The target was a glutaredoxin-dependent arsenate reductase from Bacteroidota.

Target sequence: MVVYHNPKCRKSRAGLEYVRKHDPSATVVEYIREGISPEEVKKLISMLGIRPVELVRTQEDYYRENLKDTHPSDEEWYHILAENPRLIRRPVVVSNGKAVIADPPEKAGIFFNNQ

Starting binder sequence: SKKLKEAIKKIKRARIILIALRANGKVPSSDPDKVGRIAKEIKKLAGKSKLLKKIVKLIREVVKLFREGDPKNAKKIKRKIKEITRLKKKAAKA

Modelled complex:
């Protein structure tokens, strides 16, 4: 189980705490500090089963000033998010080729129902 | 100002293409040409605006650096894209 985490974000900390309560061995990826590739972003979006814009924090000034109403393609989104990882909604919890945005934290509960 | 809003939209679009080009590490010849055409459209919208004209100049400089294909240009391209973003923000406030 892998948690894509931003330690400066309250929602990300809450989601990680929930996951670690149920799986203390969960691996943490600090994707802003470590970086994230466009290929990793594409994989996350695919596992989440969402459109790329649904992974975006649209309340960010960067989004409103630079991206709103520009209609990026999927490929452009992968590069935009890799270059600007603070835009990525978090935490993202990955298990067995499936992913969820654990905000609220209990959305990750699907991984702990013995399925 | 309708023309200014349209110019800002086109500058945003050019930036998105430039970010994708920079991140890929390889520049398709058609994508720099697309950005060049967007720059011409922005120039038509710029009128007397020295600020918009400066943005057009920077976009054209980045296209030129991409066409050179020299990996040493990577930091210079990054700096110029940041400056385009700064000037766009200033123009949007005007």
């Amino acid at each position: 189980m892998v948690v894509y985490h931003n330690p400066k974000c309250r929602k990300s900390r809450a989601g990680l705490e929930y996951v670690r309560k149920h799986d203390p061995s969960a691996t943490v990826v600090e994707y802003i500090r470590e970086g994230i590739s466009p290929e990793e972003v594409k994989k996350l979006i695919s596992m989440l089963g969402i459109r790329p814009v649904e992974l975006v924090r649209t309340q960010e000034d960067y989004y409103r000033e630079n991206l709103k109403d520009t209609h990026p393609s999927d490929e452009e989104w992968y590069h935009i998010l890799a270059e600007n990882p603070r835009l990525i909604r978090r935490p993202v919890v990955v298990s067995n080729g499936k992913a969820v945005i654990a905000d609220p934290p209990e959305k990750a509960g699907i991984f702990f129902n013995n399925q | 100002s309708k023309k200014l809003k349209e110019a800002i939209k086109k500058i945003k679009r050019a930036r998105i293409i430039l970010i994708a080009l920079r991140a890929n590490g390889k520049v398709p010849s058609s994508d720099p040409d697309k950005v060049g055409r967007i720059a011409k459209e922005i120039k038509k919208l710029a009128g007397k605006s020295k600020l918009l004209k400066k943005i057009v100049k920077l976009i054209r400089e980045v296209v030129k650096l991409f066409r050179e294909g020299d990996p040493k240009n990577a930091k210079k391209i990054k700096r110029k894209i940041k400056e385009i973003t700064r000037l766009k923000k200033k123009a949007a406030k005007a």

None of the binders was made or assayed, and all structures and effects on binding described here are computed predictions.

## Mutant 1: K12Y, R22Q and N24H

The mutant carrying K12Y, R22Q and N24H was expected to bind more weakly than the template, meaning the best design so far. All three positions lay on binder helix 1. K12 had hydrogen-bonded to the backbone of target E65 and packed against N66 and T70, while R22 had formed a salt bridge with target E83 and N24 had rested on target H79. The mutant could not be placed reliably on the target, leaving each replacement's share unknown.

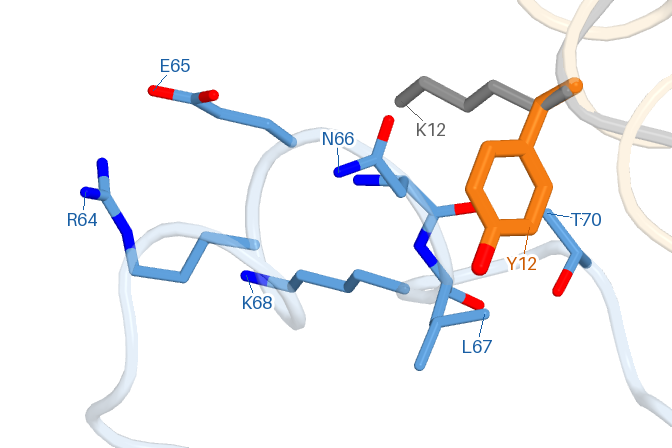
K12Y overlaid on the earlier design's pose near target E65, N66 and T70, with the old side chain gray, the new one orange and target residues blue. Only one of the repeated predictions is pictured each time, with dashes for its possible hydrogen bonds; a bond that most other predictions lack is treated as absent in the text.

## Mutant 2: I19V and K89Y

For I19V with K89Y, the prediction was a decline in binding. Binder I19, on helix 1, had packed against target E83, and binder K89, on helix 4, had paired with target E65. Valine shortened the first side chain and tyrosine removed the charge of the second, but with no dependable model of the complex, neither could be singled out.

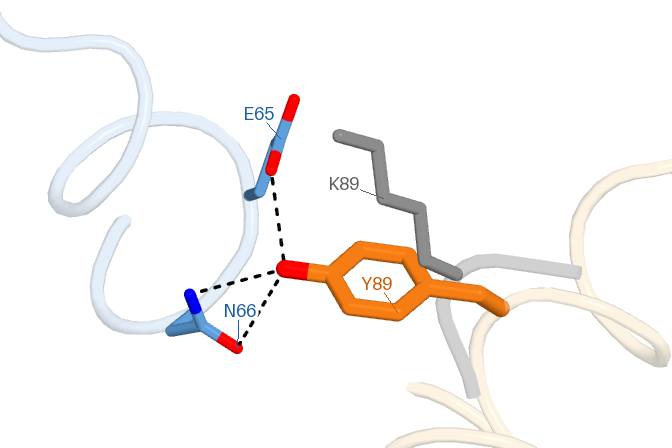
K89Y beside target E65 and N66.

## Mutant 3: A23G

With A23G, the predicted affinity rose sharply. The alanine on binder helix 1 had packed against target H79, whereas glycine only grazed it. A lost contact does not itself explain a gain, particularly as glycine tends to destabilize helices. Removing the methyl group may have relieved crowding and let the helix settle more comfortably against the target. This mutant became the template.

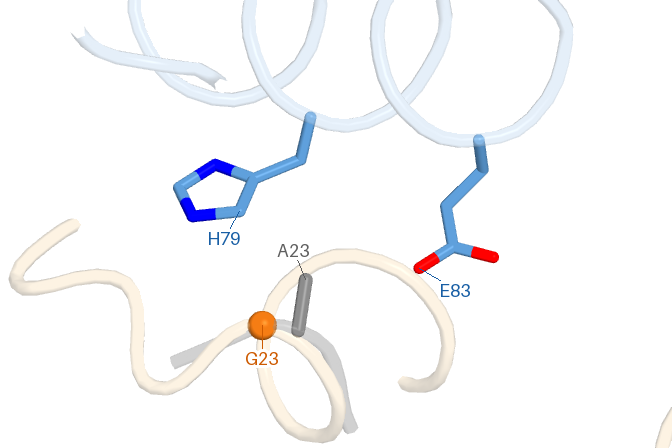
A23G with target H79 and E83.

## Mutant 4: A20Y and N24K

Relative to the template, A20Y with N24K was predicted to favor complex formation. Binder A20 had reached only target H79, but tyrosine also packed against E75 and E76, as suits a broad ring that can lie along neighboring side chains. Binder K24, like the asparagine before it, scarcely met H79. The contacts pointed toward the tyrosine, although added positive charge near an acidic surface might also have helped. Both replacements were carried forward.

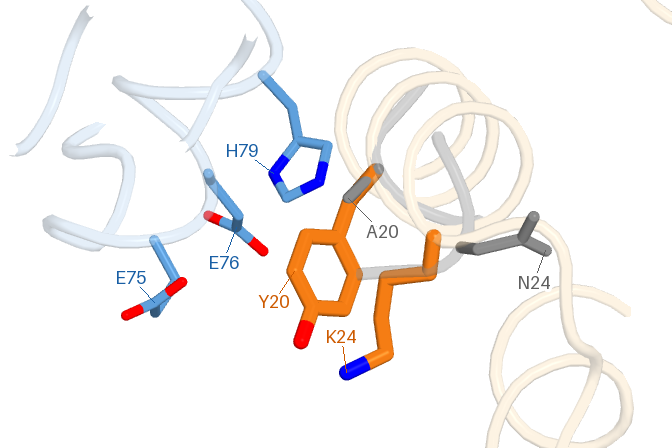
A20Y and N24K with target E75, E76 and H79.

## Mutant 5: D31S, K40Q and I59L

D31S, K40Q and I59L together registered as probably neutral for predicted affinity. Positions 31 and 40 lay on binder helix 2 and position 59 on helix 3, and none engaged the target consistently before or after. Binder I19 gained packing against target H79, without evident benefit. The template was retained.

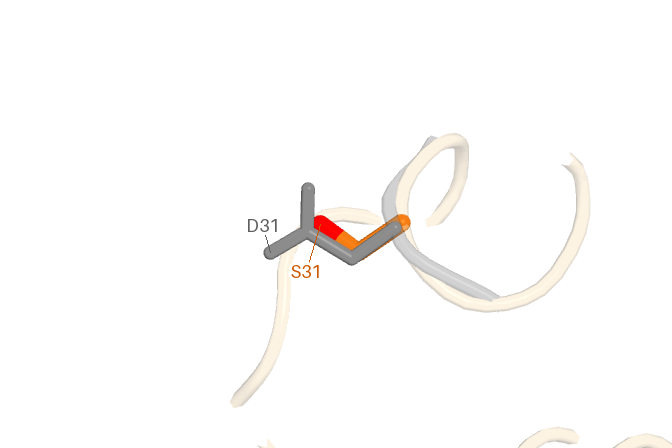
D31S, with no target residue close enough to be drawn.

## Mutant 6: I16L, I17V and K89F

The I16L, I17V and K89F mutant was expected to bind far more weakly than the template. Binder I16 had sat among target L67, T70, E76 and I80, whereas binder I17 only brushed E76. No credible bound arrangement emerged. The different branching of leucine may have fitted the site of I16 poorly, but phenylalanine also removed the salt bridge between binder K89 and target E65, so the cause remained open.

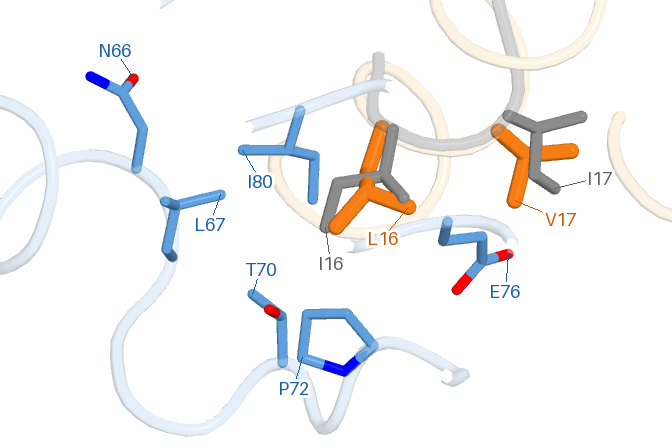
I16L and I17V near target L67, T70, E76 and I80.

## Mutant 7: I17L, L21I and R22K

For I17L, L21I and R22K, all on binder helix 1, the calculation indicated improved binding. Position 17 still only skimmed target E76, position 21 stayed off the interface, and K22 preserved the salt bridge to target E83. Elsewhere, binder R13 gained a hydrogen bond to the backbone of target T70. These conservative replacements may have subtly adjusted how the helix sat, though none could be credited alone. All three entered the template.

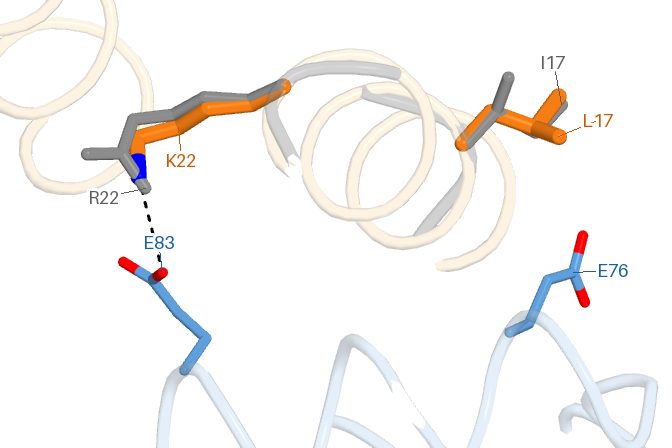
R22K and I17L with target E76 and E83.

## Mutant 8: I19L

With I19L, the modelled affinity fell. The binder's isoleucine had packed against target H79 and E83, but leucine left both and merely grazed Y62. Binder I16 also lost target I80, K22 lost its salt bridge to E83, and R13 lost its bond to T70. Since the two side chains are isomers, shape seemed to matter here more than size or hydrophobicity.

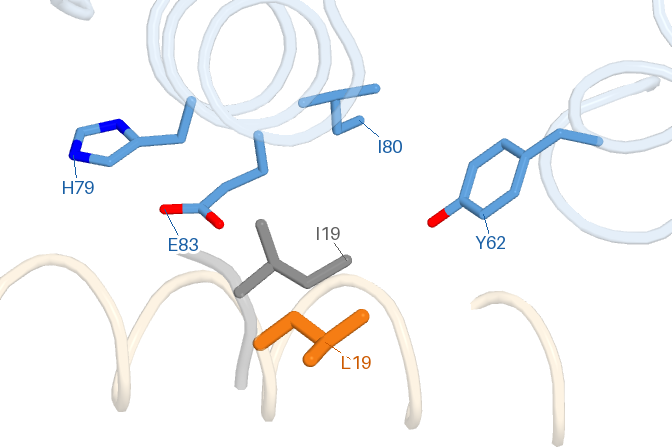
I19L among target Y62, H79, I80 and E83.

## Mutant 9: L17F and K88T

Compared with the template, L17F with K88T was predicted to disfavor complex formation strongly. K88, on binder helix 4, had hydrogen-bonded to target N66 and the backbone of E65. Threonine, apparently too short, made no lasting contact, while binder F17 remained marginal to target E76. Binder R15 gained a hydrogen bond to target N66 as R13 lost its bond to T70. The missing lysine was a plausible cause, though the phenylalanine could have contributed.

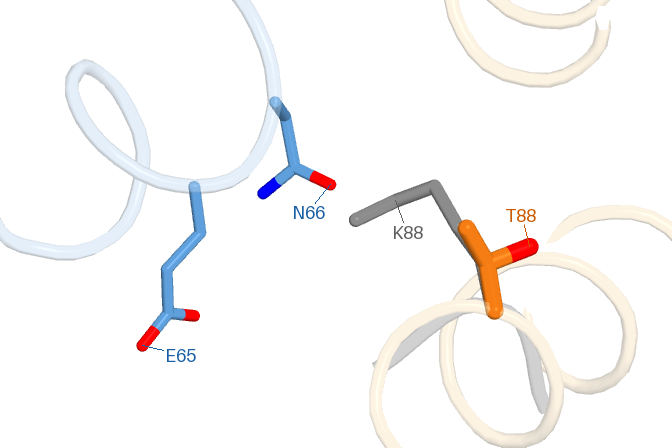
K88T with target E65 and N66.

## Mutant 10: I19V and K24S

I19V with K24S signalled a large loss of predicted affinity. Binder V19 kept its packing against target E83 but no longer reached H79, and S24 was as peripheral as the lysine had been. The binder also lost the R13 bond to target T70, the packing of R15 on N66 and that of K89 on E65. Valine perhaps underfilled the site despite sharing isoleucine's branching, but its effect could not be separated from the loss of charge at position 24.

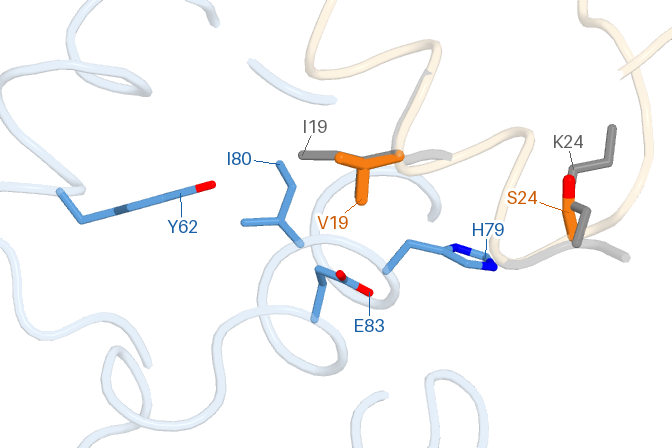
I19V and K24S near target Y62, H79, I80 and E83.

## Mutant 11: Y20I, K22R and K54R

For the Y20I, K22R and K54R mutant, much weaker binding was expected. Binder I20 still packed against target E76 and H79 but missed E75. Binder R22 maintained the salt bridge to target E83, and position 54, on helix 3, stayed uninvolved. Binder K12 lost its hydrogen bond to target E65, and I16 its packing on E76. Removal of the aromatic ring was the likeliest explanation, although it was not examined alone.

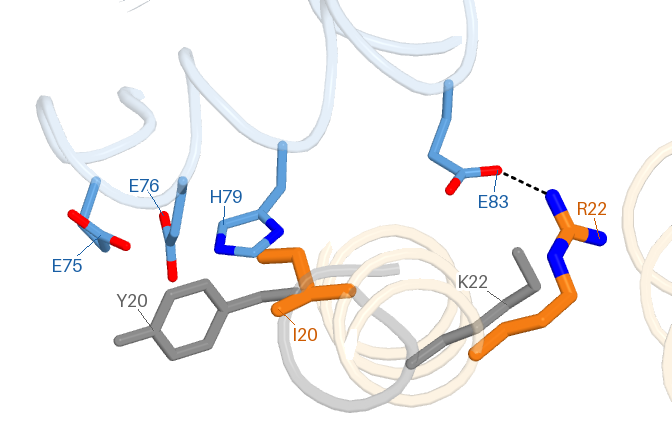
Y20I and K22R with target E75, E76, H79 and E83.

## Mutant 12: K22G

The prediction for K22G was a steep drop in binding. Glycine abolished the salt bridge from this binder position to target E83. Binder K78 paired with E83 instead, evidently without compensating. Both the lost charge and the added flexibility, directly beside G23 in helix 1, may have been costly.

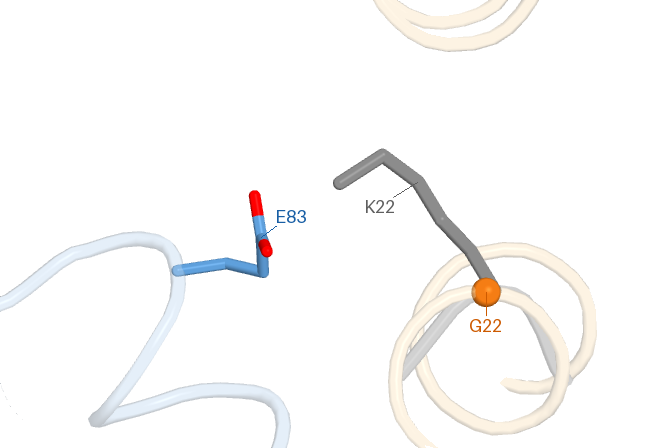
K22G with target E83.

## Mutant 13: G23H

With G23H, the computed affinity fell substantially. Yet the binder's histidine hydrogen-bonded to target H79 and packed against E83, while binder R15 and K24 gained packing on target Y62 and H79, respectively. Against this, binder R13 lost its bond to target T70, and K89 its packing on E65. As glycine had also outperformed alanine, any side chain here may have hindered the seating of the helix, whatever contacts it added.

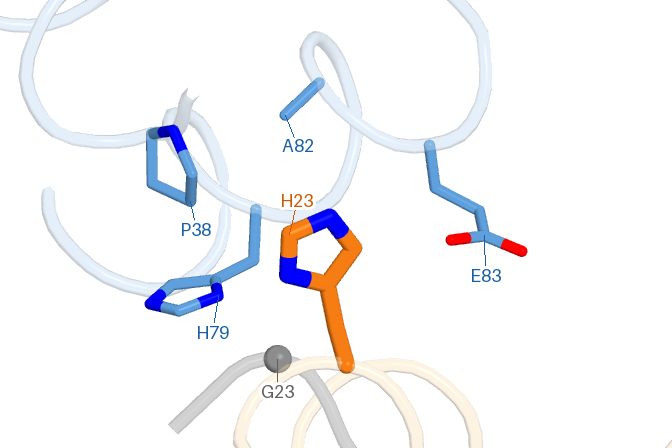
G23H near target H79, A82 and E83.

## Mutant 14: K88A

Relative to the template, K88A appeared in the models to disfavor complex formation. Alanine could not supply the hydrogen bonds to target N66 and the E65 backbone, and new packing of binder K24 on target H79 did not offset their loss. This single replacement supported the inference that position 88 needed a long hydrogen-bond donor.

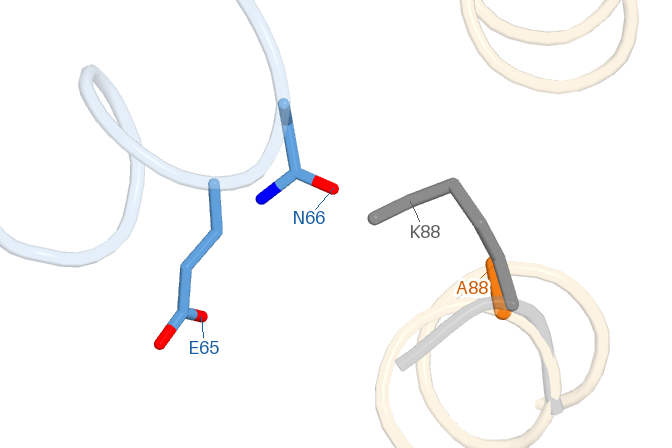
K88A with target E65 and N66.

## Mutant 15: K89L

K89L registered as making little difference to predicted affinity. The binder's leucine gave up the salt bridge to target E65 but continued to pack against it. The charge pair therefore seemed dispensable, perhaps because water competes well for exposed charges. Its loss alone was thus unlikely to explain the earlier mutants with aromatic residues here. The template kept its lysine.

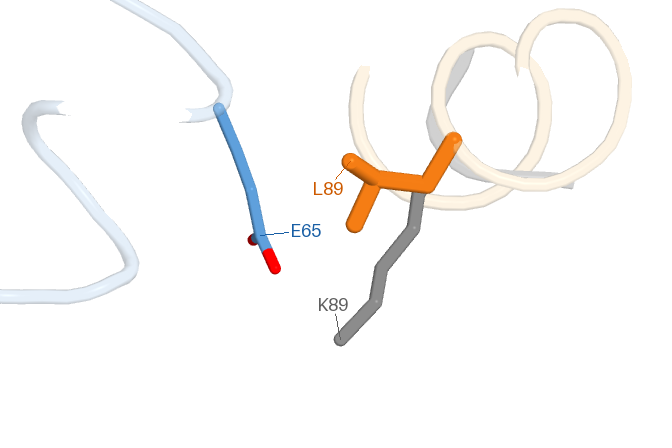
K89L with target E65.

## Mutant 16: K12Y, I16R and K22R

The mutant combining K12Y, I16R and K22R was expected to bind much more weakly than the template, and its position on the target could not be established. Binder R16 put a charge where isoleucine had met the hydrophobic target residues L67 and I80, and Y12 removed the amine that had bonded to the target's E65 backbone. Either could have been disruptive, whereas arginine at binder position 22 had previously paired with target E83.

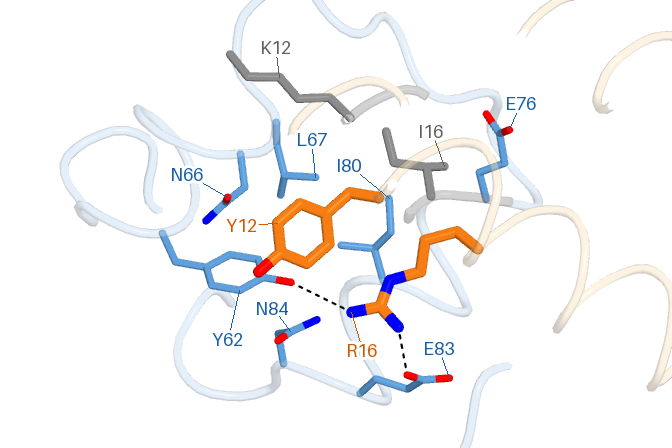
I16R and K12Y near target N66, L67, E76 and I80.

## Mutant 17: K12Y

For K12Y alone, predicted binding was down markedly, and no trustworthy complex was obtained. The binder's lysine had packed between target N66 and T70 while hydrogen-bonding to the E65 backbone, a role that a rigid, uncharged ring presumably could not fill. This replacement might therefore have sufficed to undermine the earlier combinations containing it.

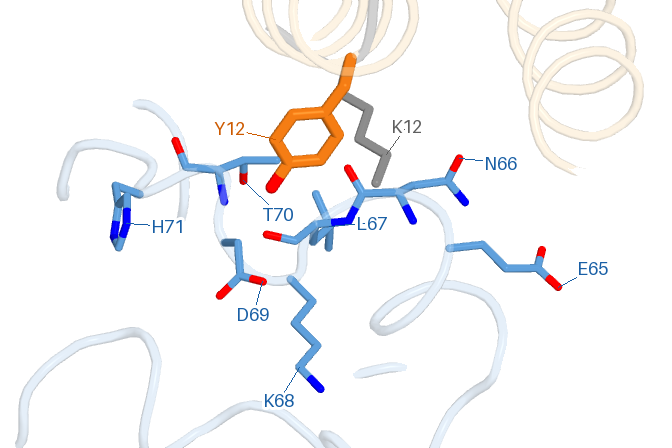
K12Y overlaid on the earlier design's pose near target E65, N66 and T70.

## Mutant 18: K12N, L17H and K88Y

With K12N, L17H and K88Y, the predicted affinity dropped greatly, and the bound geometry was again unresolved. The mutant lacked binder K12 and K88, which had hydrogen-bonded to the target's E65 backbone, and placed histidine at the fringe of the interface near target E76. Asparagine may have been too short and tyrosine too rigid to stand in for lysine, but their effects were not separable.

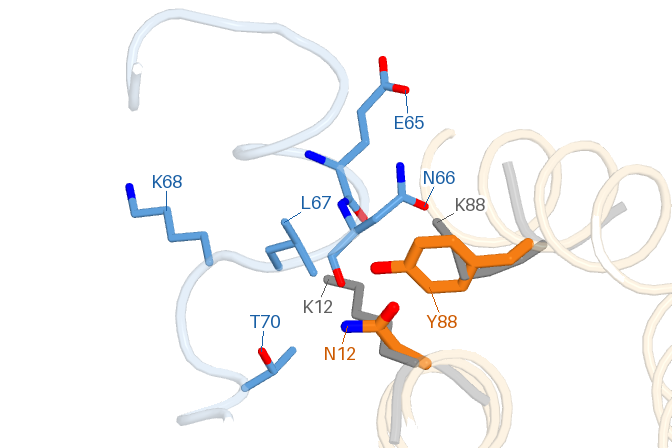
K12N and K88Y overlaid on the earlier design's pose near target E65, N66 and T70.

## The final design and the preferences of the target

The best design was mutant 7, which carried I17L, A20Y, L21I, R22K, A23G and N24K. Its interface was modelled with confidence, and it was predicted to bind far more strongly than the starting design.

Final binder sequence: SKKLKEAIKKIKRARILLIYIKGKGKVPSSDPDKVGRIAKEIKKLAGKSKLLKKIVKLIREVVKLFREGDPKNAKKIKRKIKEITRLKKKAAKA

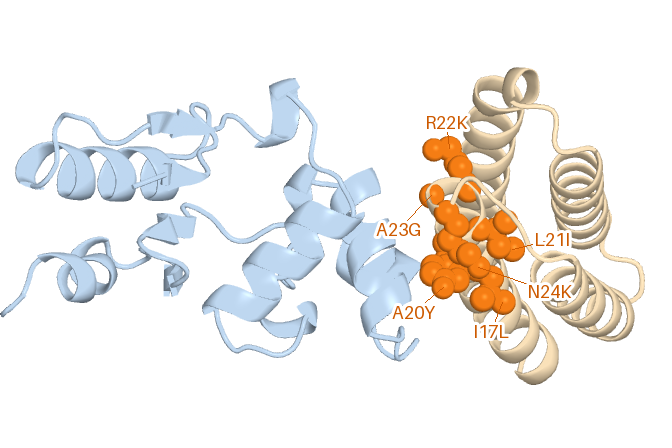
The whole final complex, with the target pale blue, the binder pale orange and side chains differing from the start as orange spheres.

The predictions favored a binder whose helix 1 set hydrophobic side chains against the target and flanked them with long, basic ones. Isoleucine was preferred at position 19, against target H79 and E83. Binder I16, against target L67, T70, E76 and I80, and Y20, across E75, E76 and H79, also appeared important, although both were varied only in combination. Beside target H79, position 23 did best as glycine.

Among the polar contacts, the models favored lysine at binder positions 12 and 88, directed at target E65 and N66, and a positive charge at position 22 for target E83. Binder R13, bonded to target E76 and T70, and R15, bonded to Y62, were never varied. Position 89 tolerated leucine. The predictions argued against tyrosine at position 12, leucine at 19, glycine at 22, bulk at 23 and short side chains at 88, even when new contacts appeared in exchange.